Side-chain changes in a minibinder for an archaeal YhbY protein

The target is a YhbY family RNA-binding protein from Archaea.

Target sequence: MIEISEIKVPRAIMEAAKSRDLQTTIRVGKGGLSESVMNEVNDQLGSRPLVKIKLNRGVAGEKYARLGIIAEIEEKTNSHAVFVRGNVAVLWRR

Starting binder sequence: SEEAEDELDVIMLKLIKIARRIIKFLLKNGIASAKEAKAIEESVLKTFNKILNKYDDDSKYEDEDQ

Co-folded model of the target and the binder:
């Protein structure tokens, strides 16, 4: 029914996503996921291969909650979080 | 192994998405009540949270505004 490892991400994308030179361009604050945040993510994904987001402190203290927010972003923006660490995620749209 | 920890986070993200899709299916088909669906989601996330918090390394990627 469900396959976990079905997404094929080019190696160059994975390496760029993990690079510390990739700048955060979207921050999600205490207000959570607004329509404005989702629109900004979609806009940047239309013009950039990778979009790095940061969940500001206080948005979700537990990691499962942070991952839940990232999953919602993926669904609403039709993207994939190809790198996730702490409160940071890098999004890629095939 | 840092690479394994990064892969674990992505895998766990996928599992959360799958769990949510299953829960929505159960609700849509009347197999689970809203109360049962909420309890299932909370149980799944609580279990994942215990594992995930062992490897929470968010301080390493907050150098811009910390």
């Amino acid at each position: 029914m469900i396959e976990i490892s079905e997404i094929k991400v080019p190696r160059a994308i994975m390496e760029a996503a993990k690079s510390r030179d990739l700048q955060t361009t979207i921050r999600v604050g205490k207000g959570g996921l607004s329509e404005s945040v989702m629109n900004e993510v979609n806009d940047q994904l239309g013009s950039r291969p990778l979009v790095k987001i940061k969940l500001n402190r206080g948005v979700a203290g537990e990691k499962y909650a942070r991952l839940g927010i990232i999953a919602e972003i993926e669904e609403k923006t039709n993207s994939h979080a190809v790198f996730v660490r702490g409160n940071v995620a890098v999004l890629w749209r095939r | 192994s840092e690479e394994a920890e990064d892969e674990l986070d992505v895998i766990m993200l996928k599992l959360i998405k799958i769990a949510r899709r299953i829960i929505k299916f159960l609700l849509k088909n009347g197999i689970a009540s809203a109360k049962e669906a909420k309890a299932i989601e909370e149980s799944v996330l609580k279990t994942f949270n215990k594992i995930l918090n062992k490897y929470d390394d968010d301080s390493k990627y907050e150098d811009e505004d910390q």

All structures and outcomes here were computed, and none has been tested experimentally.

1. L13I, in the binder's first helix, gave a predicted gain and became the baseline. Leucine and isoleucine both rested against the target's L67, I70 and A71, a nonpolar patch on a helix. Isoleucine branches closer to the backbone and may have fitted that surface more snugly, although the unchanged set of partners did not establish a reason.

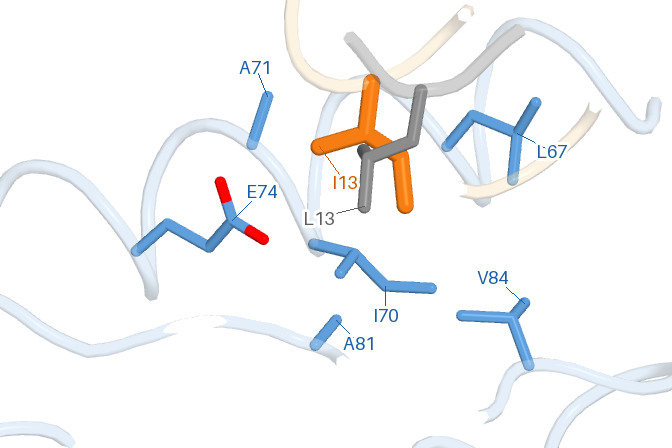
L13I, with the old side chain in gray, the new one in orange, and target residues L67, I70, A71, E74, A81 and V84 in blue. The close-ups each come from a single predicted structure, whose polar contacts are dashed; only those that persist from model to model count as bonds in the text.

2. D56V, in a binder loop, left predicted binding about the same and was not kept. Both aspartate and valine lay against the target's K63. Lysine has a hydrocarbon stem beneath its charged tip, which may explain why it accepted either an acidic or a nonpolar neighbor.

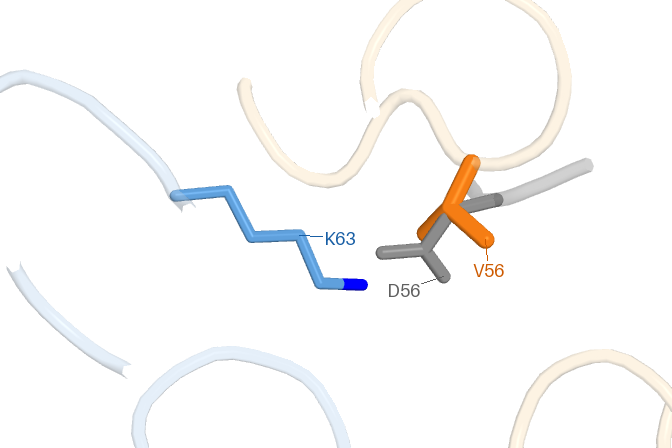
D56V beside the target's K63.

3. K14H, in the first helix, brought neither a predicted gain nor a loss, so lysine stayed. It had only grazed the target's I4, E74 and H80, whereas histidine settled against H80 and formed a hydrogen bond with it. Polar groups give up bonds to water when they pair, so a new hydrogen bond need not bring a net benefit.

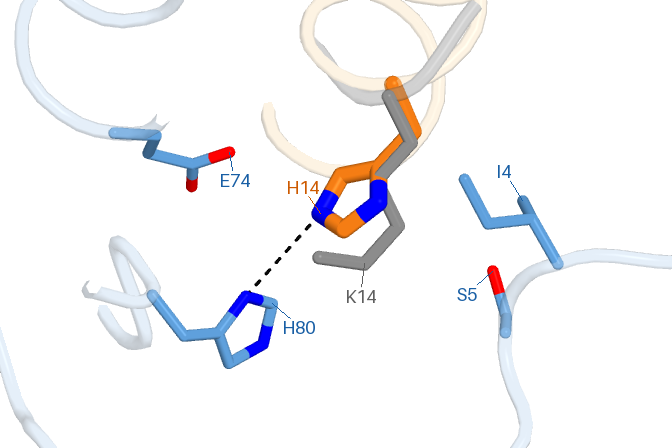
K14H with target residues I4, S5, E74 and H80.

4. N49H, in the second helix, was predicted to make little difference, and the baseline stood. Asparagine leaned on the target's Y64, and histidine did the same. An aromatic ring can stack with tyrosine, but here it apparently offered no more than the smaller amide.

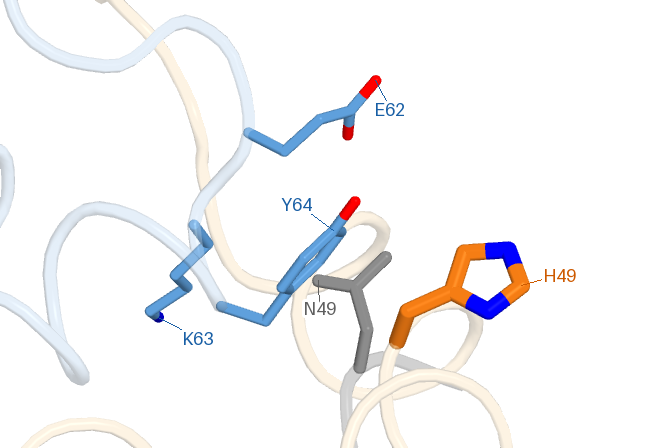
N49H near the target's E62, K63 and Y64.

5. E2W, at the start of the first helix, had no clear effect on predicted binding and was set aside. Glutamate had been in marginal contact with the target's R85, and tryptophan found no lasting partner. Elsewhere, binder D65 gained a salt bridge to target K54, as it also had with D56V, without a net benefit in either step.

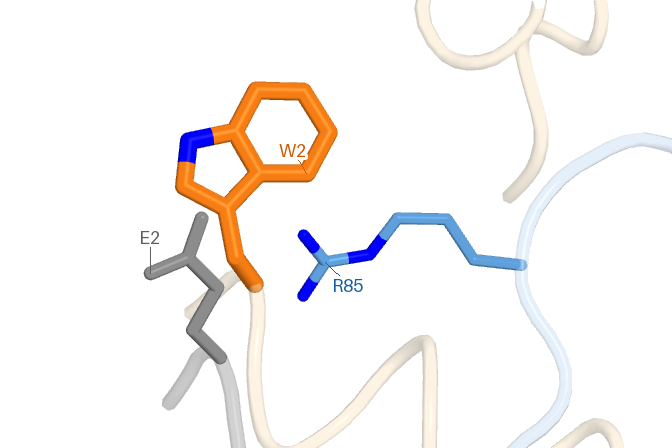
E2W and the target's R85.

6. With V10W, also in the first helix, predicted binding stayed level and valine was retained. Valine had brushed the target's A81 and V82, while the much larger tryptophan pressed against target M14 and V82. There seemed to be room for the ring, but filling that room brought no evident reward.

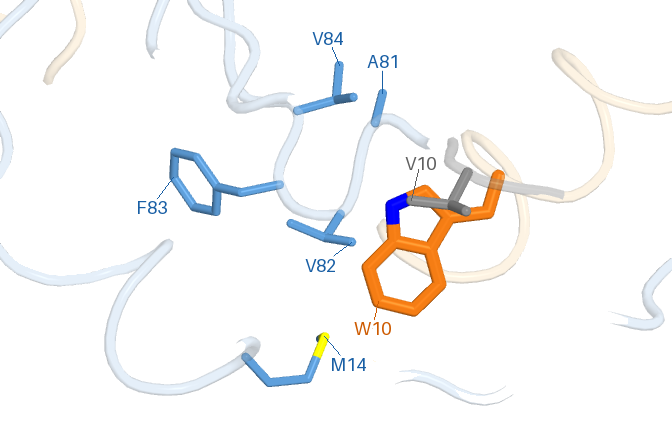
V10W among target residues M14, A81, V82, F83 and V84.

7. D65I, in the binder's tail, was neutral in the prediction and was not carried forward. Aspartate had formed a salt bridge with the target's R27 and lain against K54, whereas isoleucine only skimmed target R57. That these interactions could be given up so cheaply suggested that they contributed little.

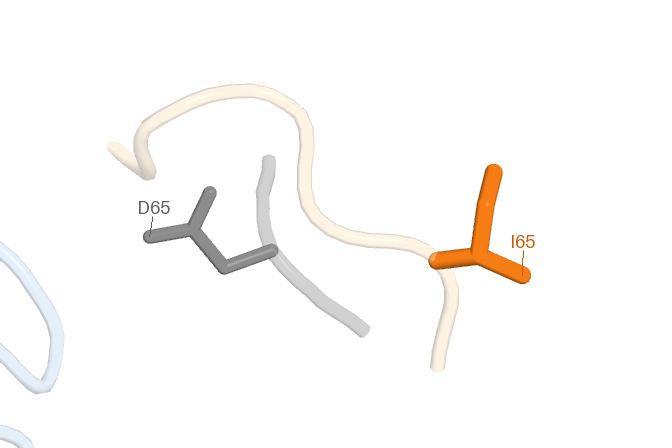
D65I, with the old binder laid onto the new pose and no target residue near enough to draw.

8. L52F, in the second helix, was predicted to bind about as well as the baseline, which stayed in place. Leucine contacted the target's K63 and L67, while phenylalanine met Y64 instead. Binder D63 also picked up a salt bridge to target K54. The change may simply have traded one set of contacts for another of similar worth.

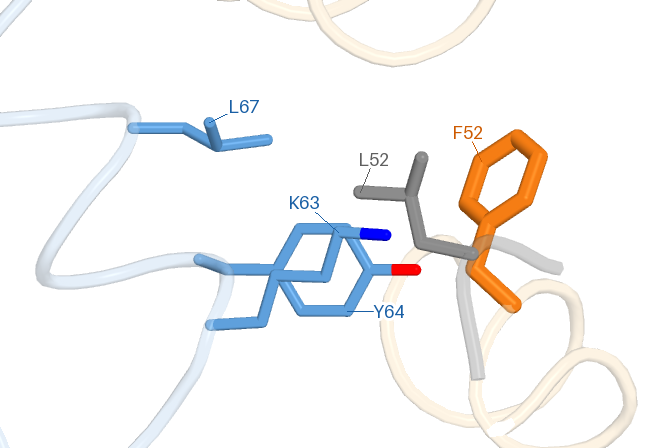
L52F with the target's K63, Y64 and L67.

9. I13Y, in the first helix, was predicted to impair binding, so isoleucine remained. It had sat against the target's L67, I70 and A71, but the tyrosine variant could not be placed reliably on the target, leaving no new contacts to interpret. A bulky ring with a polar hydroxyl plausibly suited this patch less well than either leucine or isoleucine.

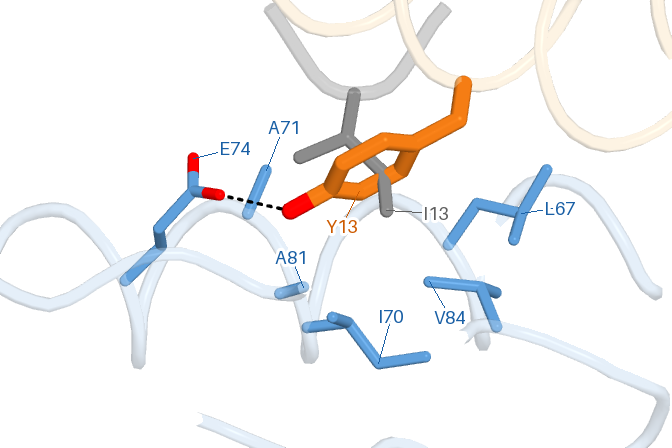
I13Y with target residues L67, I70, A71, E74, A81 and V84.

10. Q66D, at the binder's C-terminus, produced no appreciable shift in predicted binding and was dropped. Glutamine had scarcely reached the target's R57, and aspartate made a salt bridge with it. The charges were complementary, but chain ends tend to be mobile and surrounded by water, which may have limited the value of the pair.

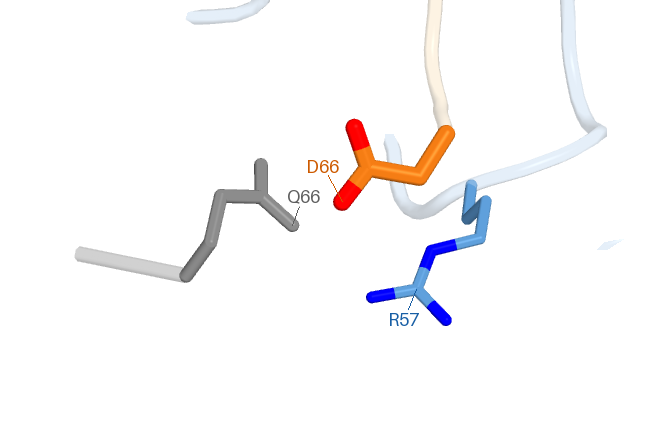
Q66D near the target's R57, with the old binder superimposed on the new pose.

11. D9R, in the first helix, produced a large predicted gain and joined L13I in the baseline. Aspartate had formed a salt bridge with the target's K63 and touched V84. Arginine kept the V84 contact, gave up the bridge and sat near target R85, another positive charge. Elsewhere, binder D6, M12 and I13 gained contacts with target F83, L67 and V84, respectively, while binder L52 and D56 no longer rested on K63. Local charge pairing did not explain the result. The wider changes suggested that the first helix had seated better against the target's helix and neighboring strand.

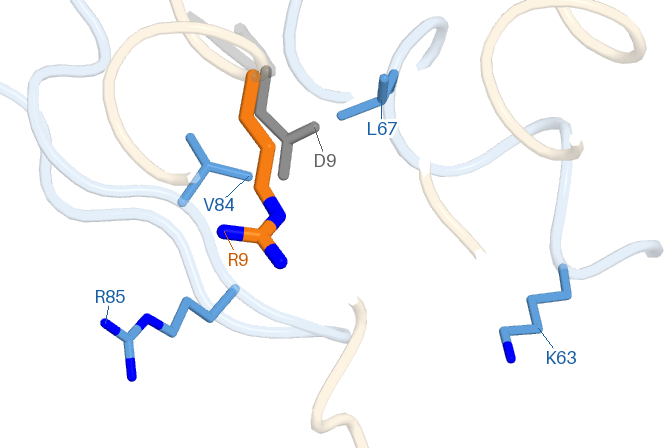
D9R among the target's K63, L67, V84 and R85.

12. D58Y, in a binder loop, left the prediction essentially unchanged and was not adopted. Aspartate had made salt bridges with the target's K63 and R66 and a hydrogen bond to the backbone of G86. Tyrosine held no consistent contact with the target. The contacts alone did not explain why removing such a well-connected residue cost so little.

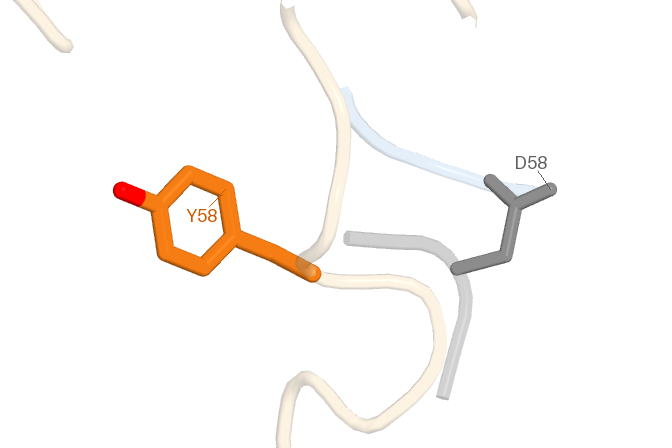
D58Y, with the old binder overlaid on the new pose and no target residue close enough to show.

13. For D63N, in the third helix, the predicted outcome was a tie, and the baseline was kept. Aspartate had lightly touched the target's K54, R57 and N87, while its uncharged counterpart had no stable partner. Binder D58 also lost its hydrogen bond to the backbone of target G86, again suggesting that this bond was dispensable.

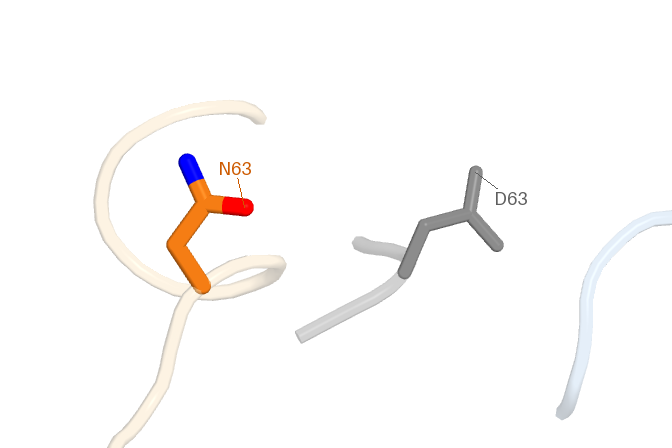
D63N, with the old binder placed on the new pose and no target residue within drawing range.

14. D6E, in the first helix, led to a predicted loss and was rejected. Aspartate had formed salt bridges with the target's K18 and R85 and lain against F83. Glutamate kept the R85 bridge and the F83 contact, but touched K18 without bridging to it. Binder I13, I16 and K17 lost their packing against target V84, G68 and E74, respectively. A new hydrogen bond from binder R9 to the V84 backbone and a bridge from binder D56 to R85 did not compensate. Since the charge was unchanged, the extra length may have nudged the helix out of its seat.

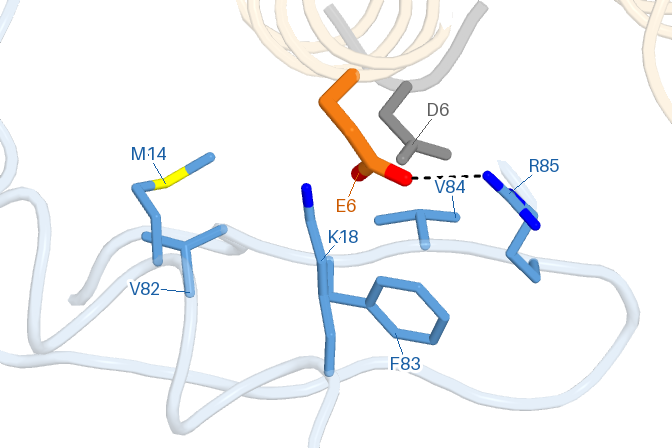
D6E with target residues M14, K18, V82, F83, V84 and R85.

15. The charge reversal E2K was predicted neither to improve nor to impair binding, and glutamate stayed. In this baseline it formed a salt bridge with the target's R85, whereas lysine put a positive charge beside that arginine. Binder E62 also gained a backbone hydrogen bond with target K54. Together with E2W, this step suggested that little depended on the side chain at this tip of the first helix.

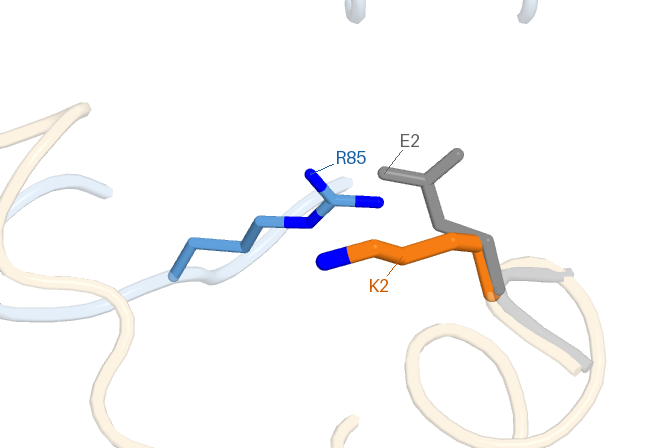
E2K beside the target's R85.

16. L45R, in the second helix, was predicted to improve binding and was carried forward. Leucine had rested on the target's Y64. Arginine preserved that contact and also reached target E62 to form a salt bridge, so its long stem probably stood in for leucine while its tip added a charge pair. Other shifts may have contributed: binder R9 hydrogen-bonded to the backbone of target V84, binder K14 bridged to target E74, and binder I16 met target Y64. Meanwhile, binder M12 lost contact with target L67, and binder I13 with target E74 and V84.

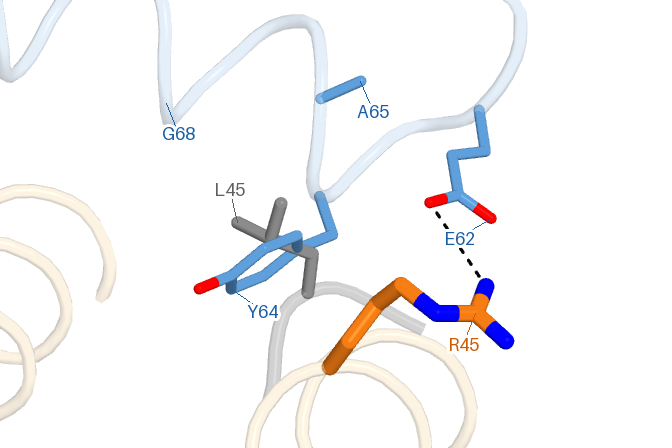
L45R with the target's E62, Y64, A65 and G68.

The best design combined L13I, D9R and L45R. It showed a large predicted gain over the starting binder, and its interface was modelled with confidence.

Final binder sequence: SEEAEDELRVIMIKLIKIARRIIKFLLKNGIASAKEAKAIEESVRKTFNKILNKYDDDSKYEDEDQ

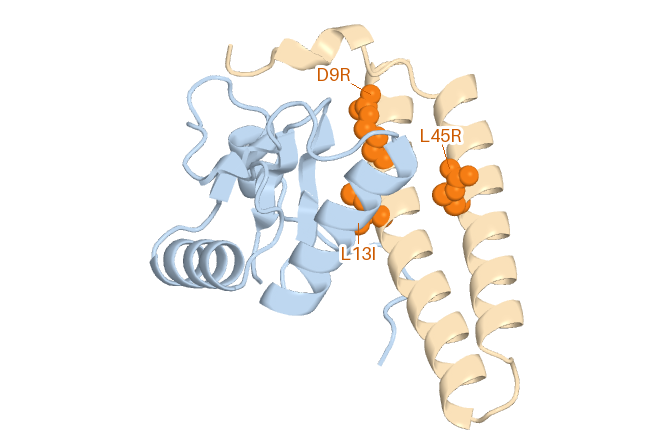
The whole final complex, with the target in pale blue, the binder in pale orange, and the side chains changed by D9R, L13I and L45R as orange spheres.

Against this target, the predictions favored a first helix with a compact nonpolar residue at position 13, facing the target's L67, I70 and A71. Isoleucine did best of those tried. On the strand side, they favored arginine at binder position 9, against target V84, and the short aspartate at position 6, paired with target R85. In the second helix they favored arginine at position 45, long enough to cover target Y64 and charged to pair with E62.

In the final model, binder I16, V44, F48, N49 and L52 added contacts around the target's Y64 and L67, while binder K14, K17 and R21 paired with the acidic target residues E74 or E75. Most of these binder positions were never varied, so their preferences remained open.

The predictions argued against a bulky, polar ring at binder position 13 and a longer acid at position 6. They gave no reward for the rings tried at positions 10, 14, 49 and 52, or for the changes at position 2 and from position 56 onward, even when a salt bridge appeared. What they favored was side chains of suitable shape and reach where the binder's first two helices met the target.